Designing a nanobody against a COQ10 START domain protein

The surface this nanobody covers mixes greasy loop, strand and helix residues with several arginines. It belongs to a coenzyme Q-binding protein COQ10 START domain-containing protein from Cyanidiaceae.

Target sequence: MPVQVNTSIEILAPASVIWDILCDFERYPEWNALFSNIRGELALGATLTVELDSGWRGRRFRSKLTQLRTGNELTWERKLVFGWVFRGRHSFRIEPTTNGCLFTHTASFSGITADVFPSGRFRKRLLRDFEAFNHGLKSRAEQMARTDVPSPPAAE

Starting nanobody: QVQLQESGGGLVQAGGSLRLSCAGSGRLSDLAGAAWFRQAPGKEREFVSSIIIWIEITVYRDSVKGRFTIARDNAANAVYLQMNSLKPEDTAVYYCAANLNEDDLEYWGQGTQVTVSS

Predicted structure:
């Protein structure tokens, strides 16, 4: 049975502002504590090197960028041995709303290894970390929107 | 290039114990996860156990739960499978497989024979 964490937060900023923050990996330490480092080319099929905070034992791993839709979605995936043993998917999504955007931050884990996750502790930890990430993003994006920081052209 | 090598197989009486080890060419400190599989003559390879290192989750085939333990040995830079209360149906070639954090390749060992006599 897959394990899923799905969080969302309303951000009072244009989608382009949020997208630019999410794609600017070099500045992640300025606003978030979950990802201590992300490196790699922002291109579909490229491999990202992701380093997690010390609360996750400082683990560094590589994941493949499987969805890249400018201003809308950034998704990466990792599998262990075979996808049926373990598959992890992590997504950022941005959807416009009347007053700004809804930011959705999800992770899902499937495969036979994921079926025995201690659902309470592991899920609660991810939920806390994702909510903290989401609040950091909200604060950064809303601050930049108030200062009228120009957004780069949409990447393709 | 990482190569995996299993060791610790052999012949054992039913009810006995064996400890299989899976070691790499010095890169298992960057391990993302590992799994053990086994294959008896004339049968398909089957899953035995797996571990995801960063969240310390272990999984076991139902028939080995309570008897087998998978763990990482950081001091030995290896993954092991402790097999207790062995039964003749556990007789197989045991293979280890692993992924490293820094790539998405699957590394496999060549296998070690385990034979459990009644």
């Amino acid at each position: 049975m897959p394990v899923q964490v799905n969080t969302s937060i309303e951000i009072l900023a244009p989608a382009s502002v949020i997208w630019d923050i999410l794609c600017d990996f070099e500045r992640y330490p300025e606003w978030n504590a979950l990802f201590s480092n992300i490196r790699g080319e922002l291109a579909l099929g490229a491999t990202l090197t992701v380093e997690l905070d010390s609360g996750w034992r400082g683990r560094r791993f590589r994941s493949k960028l499987t969805q890249l839709r400018t201003g809308n979605e950034l998704t990466w995936e990792r599998k262990l041995v075979f996808g049926w043993v373990f598959r992890g998917r992590h997504s950022f999504r941005i959807e416009p709303t009347t007053n700004g955007c809804l930011f959705t931050h999800t992770a899902s884990f499937s495969g036979i290894t994921a079926d025995v996750f201690p659902s309470g502790r592991f899920r609660k930890r991810l939920l806390r970390d994702f909510e903290a990430f989401n609040h950091g993003l909200k604060s950064r994006a809303e601050q930049m929107a108030r200062t009228d920081v120009p957004s780069p052209p949409a990447a393709e | 290039q990482v190569q995996l090598q299993e060791s610790g197989g052999g012949l054992v009486q039913a009810g006995g114990s064996l400890r299989l080890s899976c070691a790499g060419s010095g890169r298992l400190s960057d391990l993302a996860g590992a799994a053990w599989f086994r294959q008896a003559p004339g049968k398909e390879r089957e899953f035995v156990s797996s571990i995801i290192i960063w969240i310390e989750i272990t999984v076991y085939r139902d028939s080995v739960k309570g008897r087998f333990t998978i763990a990482r040995d950081n001091a030995a830079n290896a993954v092991y499978l402790q097999m207790n209360s062995l039964k003749p149906e556990d007789t197989a070639v045991y293979y280890c497989a692993a992924n490293l954090n820094e790539d998405d390749l699957e590394y496999w060992g060549q296998g070690t024979q385990v034979t459990v006599s009644s």

All structures and binding outcomes here are computed, and none has been measured. Numbering is sequential along each chain, and CDR1, CDR2 and CDR3 are the nanobody's binding loops. Each round modifies the current lead, the best design so far.

Round 1. If the binder carried I53K/D103F, would it bind more strongly? These positions lie in CDR2 and CDR3, with unknown contacts because the starting design has no reliable placement on the target. Result: No, predicted binding weakens. The variant cannot be placed either, so no contact explains the drop.

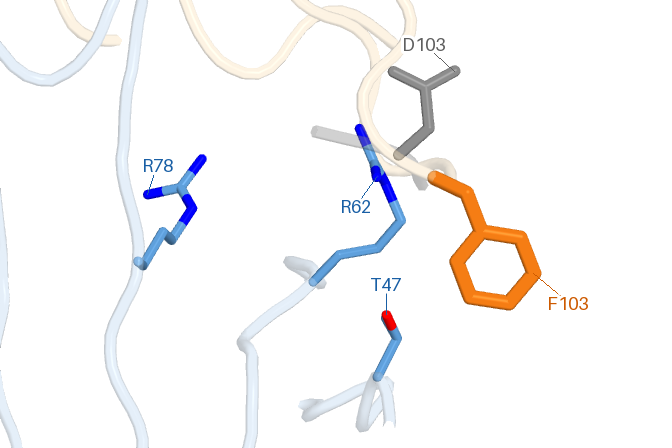
D103F near target T47, R62 and R78, with the old side chain gray, the new one orange and target residues blue. Dashes in these pictures mark polar contacts in a single prediction; the text follows the consensus of the predictions, so the two can differ.

Round 2. Is A35I/I53F an upgrade? Both substitutions enlarge nonpolar side chains, in CDR1 and CDR2. Result: No, more of a predicted sidegrade. The extra bulk leaves the binding position unresolved.

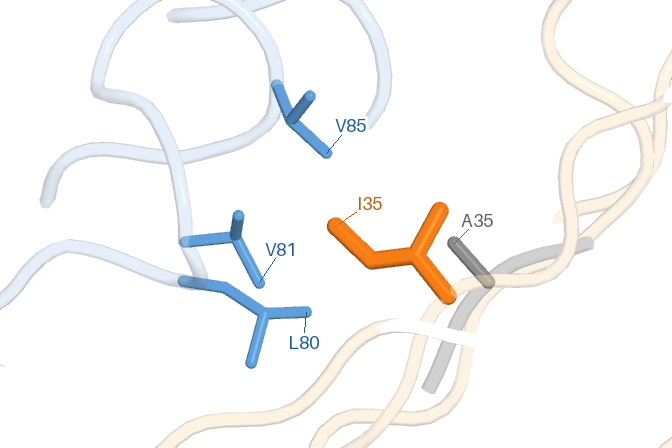
A35I with target L80, V81 and V85.

Round 3. What is I57V/E102D likely to do to binding? It trims one carbon each from a CDR2 and a CDR3 side chain. Result: Likely nothing, by prediction. Binder V57 rests against target F117 and the D102 backbone hydrogen-bonds to target R62, but these conservative changes are not kept.

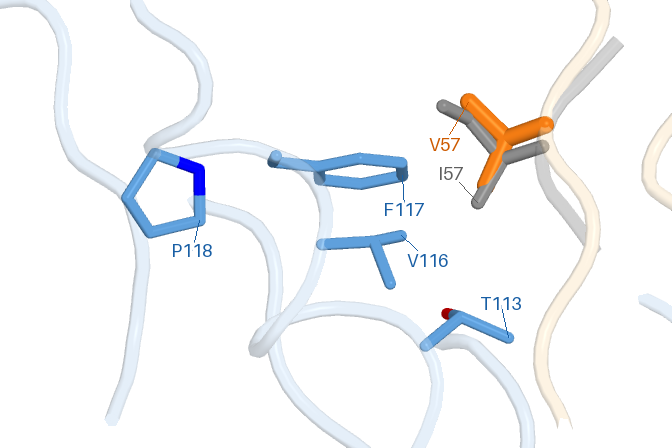
I57V with target T113, V116, F117 and P118.

Round 4. Would G33N/I51F strengthen binding? It replaces a flexible CDR1 glycine and puts an aromatic ring in CDR2. Result: No, modelled binding weakens. Without a dependable complex, the cause stays open.

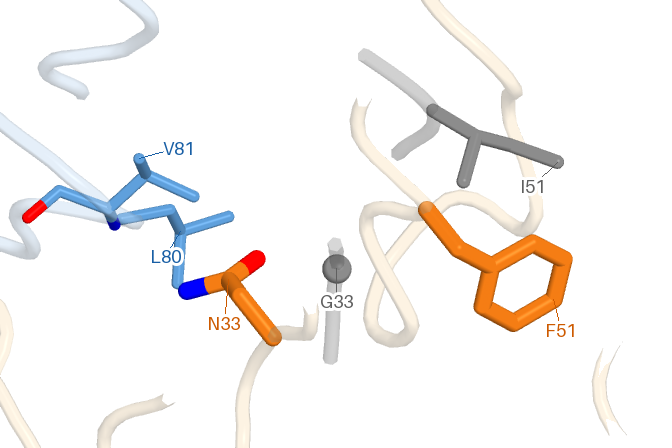
G33N/I51F with target L80 and V81.

Round 5. Is I55H/N101R an upgrade? CDR2 trades a greasy side chain for a polar ring, and CDR3 gains a positive charge. Result: No, a predicted downgrade. Arginine might suit an arginine-rich surface poorly, but there is no trustworthy placement to support that idea.

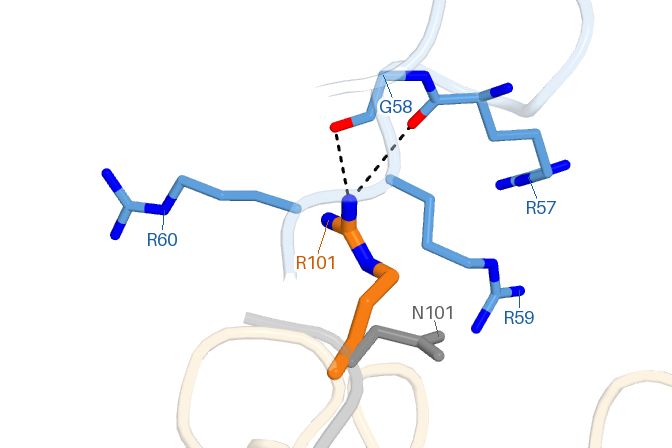
N101R with target R57, G58, R59 and R60, the old binder overlaid on the new pose.

Round 6. What is W54Y/N101D likely to do? It swaps aromatics in CDR2 and adds a negative charge to CDR3. Result: Little change is predicted. Where the binder sits remains uncertain.

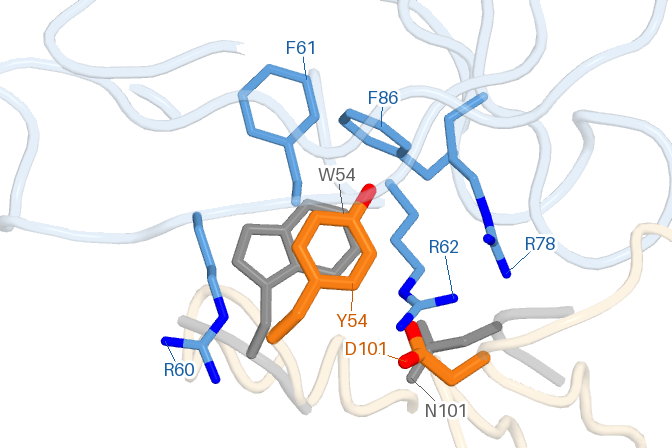
W54Y/N101D with target R60, F61, R62, R78 and F86, the old binder overlaid on the new pose.

Round 7. If the binder carried A34L/L100I, would it hold more tightly? A CDR1 alanine grows, and a CDR3 side chain shifts its branch point. Result: No, its predicted hold loosens. There are no reliable contacts to say why.

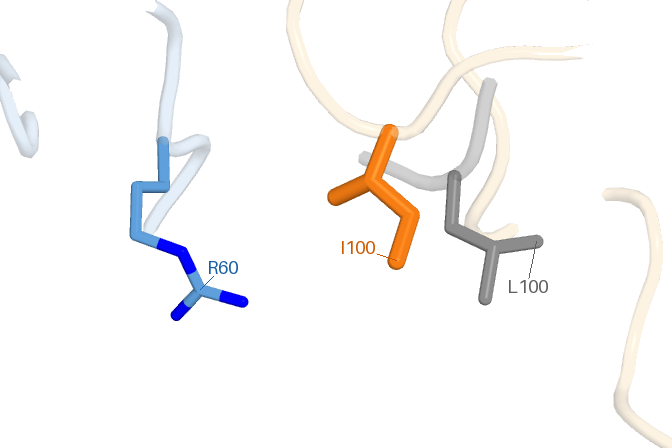
L100I with target R60, the old binder overlaid on the new pose.

Round 8. Is A34I/D103E an upgrade? It enlarges the same alanine and lengthens a CDR3 acid. Result: No, a computed downgrade, again without a clear placement. Position 34 may have little room, though neither enlargement is tested alone. The starting design remains the current lead.

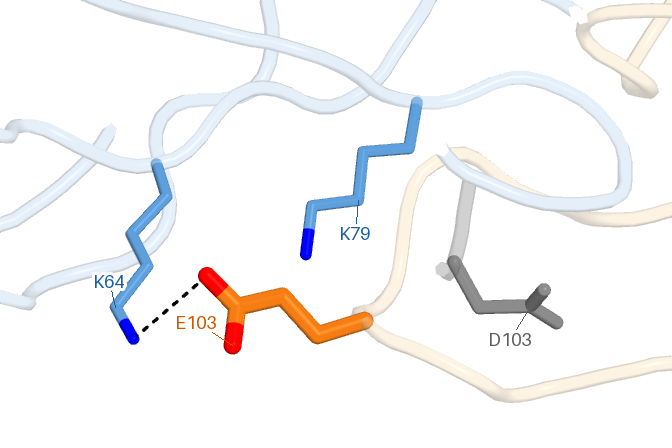
D103E with target K64 and K79, the old binder overlaid on the new pose.

Round 9. What is W54F/V59K likely to do to binding? It shrinks an aromatic and adds a long, charged side chain, both in CDR2. Result: Likely enhance it, by prediction, and this becomes the current lead. The binder now has a defined position, with F54 against target L52 and G58, and K59 along target I112, T113 and V116. The smaller ring may fit more easily, while lysine's hydrocarbon stem can cover nonpolar surface. Either could contribute.

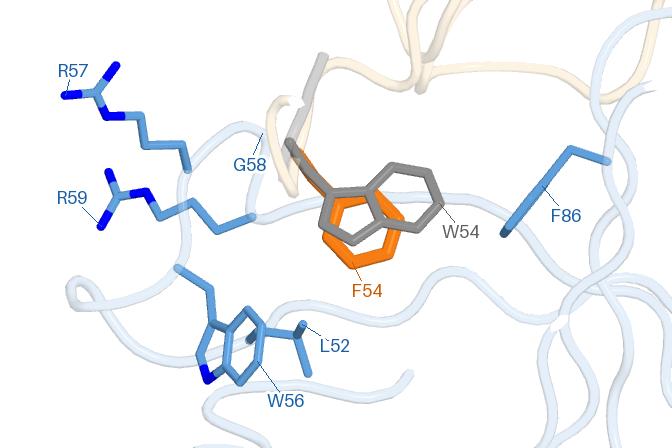
W54F with target L52, W56, G58, R59 and F86.

Round 10. Would I57T/E106K strengthen binding? In CDR2, I57 touches target T113 and F117, while E106 in CDR3 touches target V81. Result: Yes, predicted binding strengthens, and both substitutions carry forward. T57 keeps the F117 contact and hydrogen-bonds to the T113 backbone. K106 bonds to the V81 backbone and lies against target V81 and F82. Elsewhere, binder A32 reaches target L80 and binder F54 reaches target W56 and F122, though E102 loses its bond to target R62. Pairing hydrogen bonds with packing plausibly explains the gain.

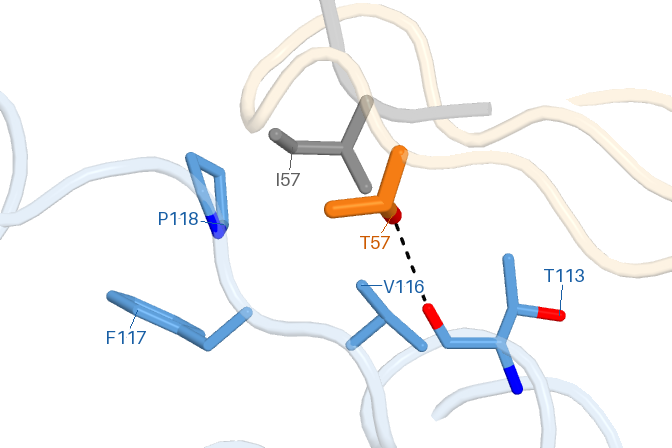
I57T with target T113, V116, F117 and P118.

Round 11. Is I55V/T57N an upgrade? In CDR2, I55 sits against target F86 and F122, and T57 engages target T113 and F117. Result: No, a predicted downgrade. V55 trades F86 for target V116. N57 touches T113 and V116 but loses F117 and the backbone bond, and binder S50 loses its own bond to T113. Together these losses probably loosen the loop.

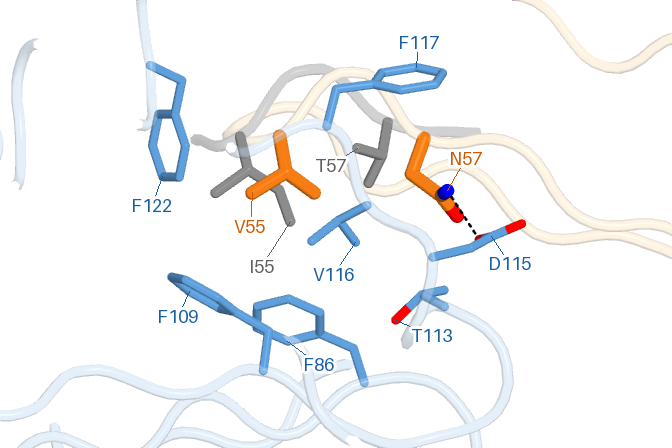
I55V/T57N with target F86, T113, V116, F117 and F122.

Round 12. What is T57S/K106D likely to do? T57 and K106 bond to the target backbone at T113 and V81, respectively, and each touches a phenylalanine. Result: Likely diminish binding sharply, by prediction. S57 only grazes target V116. D106 bonds to the backbones of target V81 and F82, and binder I52 gains target V85, yet binder A32, A35 and F37 lose target L80, V81 and F82, respectively. Added hydrogen bonding apparently cannot repay the lost packing.

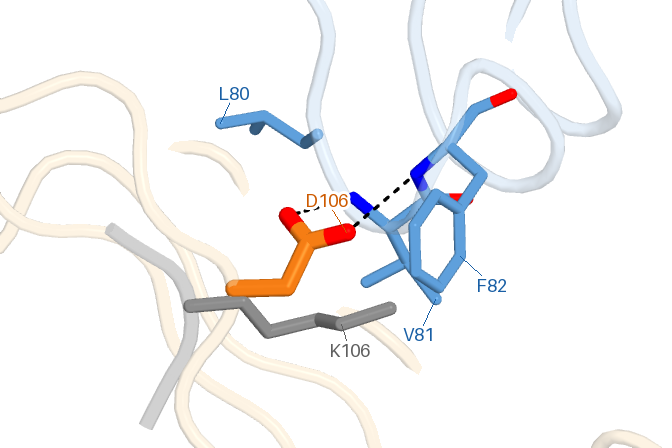
K106D with target L80, V81 and F82.

Round 13. If the binder carried S50F/I53L, would it bind more strongly? In CDR2, S50 hydrogen-bonds to target T113, while I53 just brushes target R59. Result: No, predicted binding is far weaker, and the binder can no longer be reliably placed. Phenylalanine cannot make serine's side-chain bond and may crowd the interface, although I53L could share the blame.

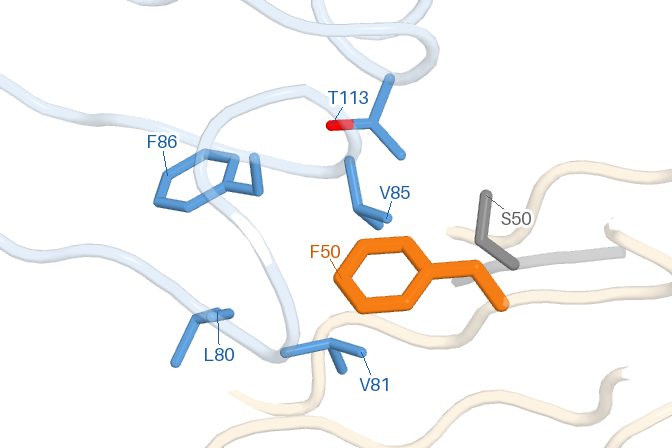
S50F with target L80, V81, V85, F86 and T113.

Round 14. Is K59V/N99S an upgrade? K59 in CDR2 touches target I112 and T113. N99 in CDR3 touches target L80 and bonds to the V81 backbone. Result: Yes, a predicted upgrade, and it becomes the current lead. The restored V59 adds target V116, and S99 preserves the asparagine's contacts. Binder N101 gains a bond to target R78. Binder F54 exchanges target L52 and W56 for F86, while I55 loses target F122. A smaller residue at 99 may let CDR3 settle differently, but the two substitutions cannot be separated.

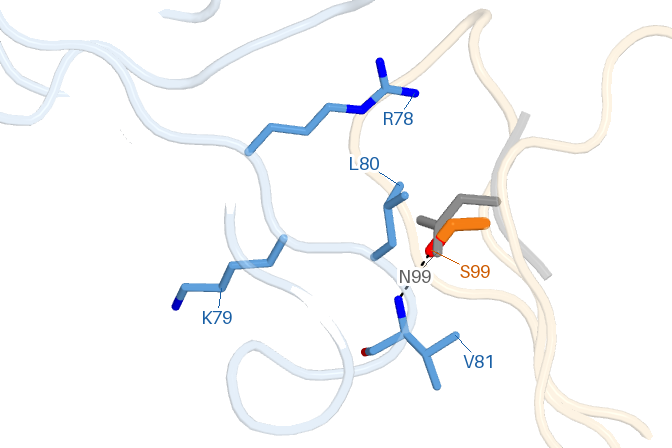
N99S with target R78, K79, L80 and V81.

Round 15. What is L100V/E102V likely to do to binding? In CDR3, L100 skims target R78 and the E102 backbone bonds to target R62. Result: Likely nothing, by prediction, so the current lead stays. V100 makes no consistent contact and V102 scarcely reaches R62, suggesting that these positions contribute little.

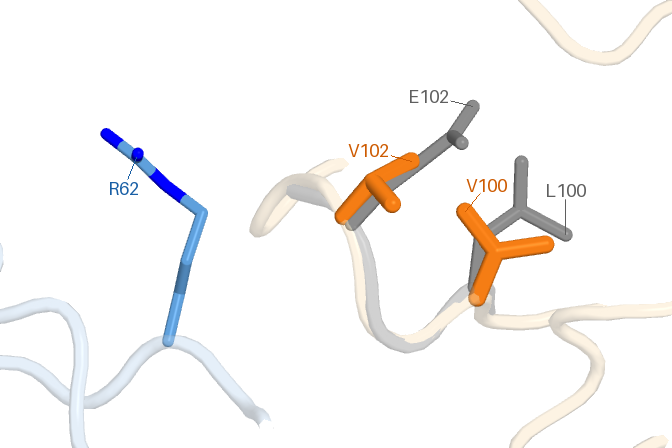
L100V/E102V with target R62.

Round 16. Would L31I/S99V strengthen binding? L31 in CDR1 has no lasting target contact, while S99 touches target L80 and bonds to the V81 backbone. Result: No, modelled binding weakens greatly, and no convincing placement remains. Losing serine's hydroxyl is a plausible cause, though L31I might also reshape CDR1.

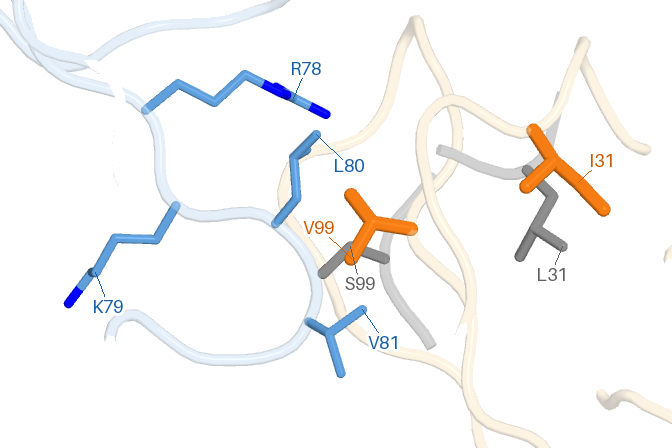
L31I/S99V with target R78, K79, L80 and V81.

The best design comes from round 14 and carries W54F/I57T/N99S/E106K. It is predicted to bind far better than the start, with moderate confidence in its interface.

Final sequence: QVQLQESGGGLVQAGGSLRLSCAGSGRLSDLAGAAWFRQAPGKEREFVSSIIIFIETTVYRDSVKGRFTIARDNAANAVYLQMNSLKPEDTAVYYCAASLNEDDLKYWGQGTQVTVSS

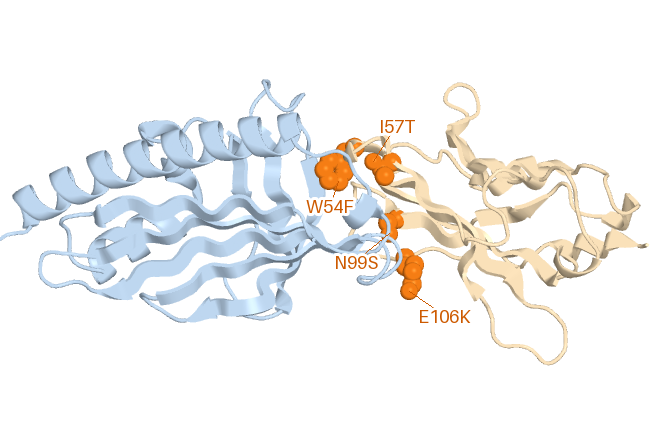
The final complex, with the target pale blue, the binder pale orange and side chains that differ from the start as orange spheres.

For this target, the predictions favor nonpolar packing supported by hydrogen bonds. Target L80, V81, F82 and W84 are covered by binder A32 and A35 and the framework aromatics F37, F47 and W108. Alongside them, a small polar residue at 99 and lysine at 106 bond to the target backbone, while binder N101 and D104 bond to target R78 and T47.

In CDR2, they favor hydrophobic I52, F54 and I55 around target F86, valine at 59 against target I112 and V116, and a small hydrogen-bonding residue at 50 facing target T113. Position 57 seems to suit a side chain branched near the backbone: threonine, isoleucine and valine all reach target F117, whereas serine and asparagine do not.

The predictions argue against bulk at binder positions 34 and 50, valine at 99, and gaining hydrogen bonds at the expense of packing. Because every round pairs its substitutions, these single-position preferences remain inferences.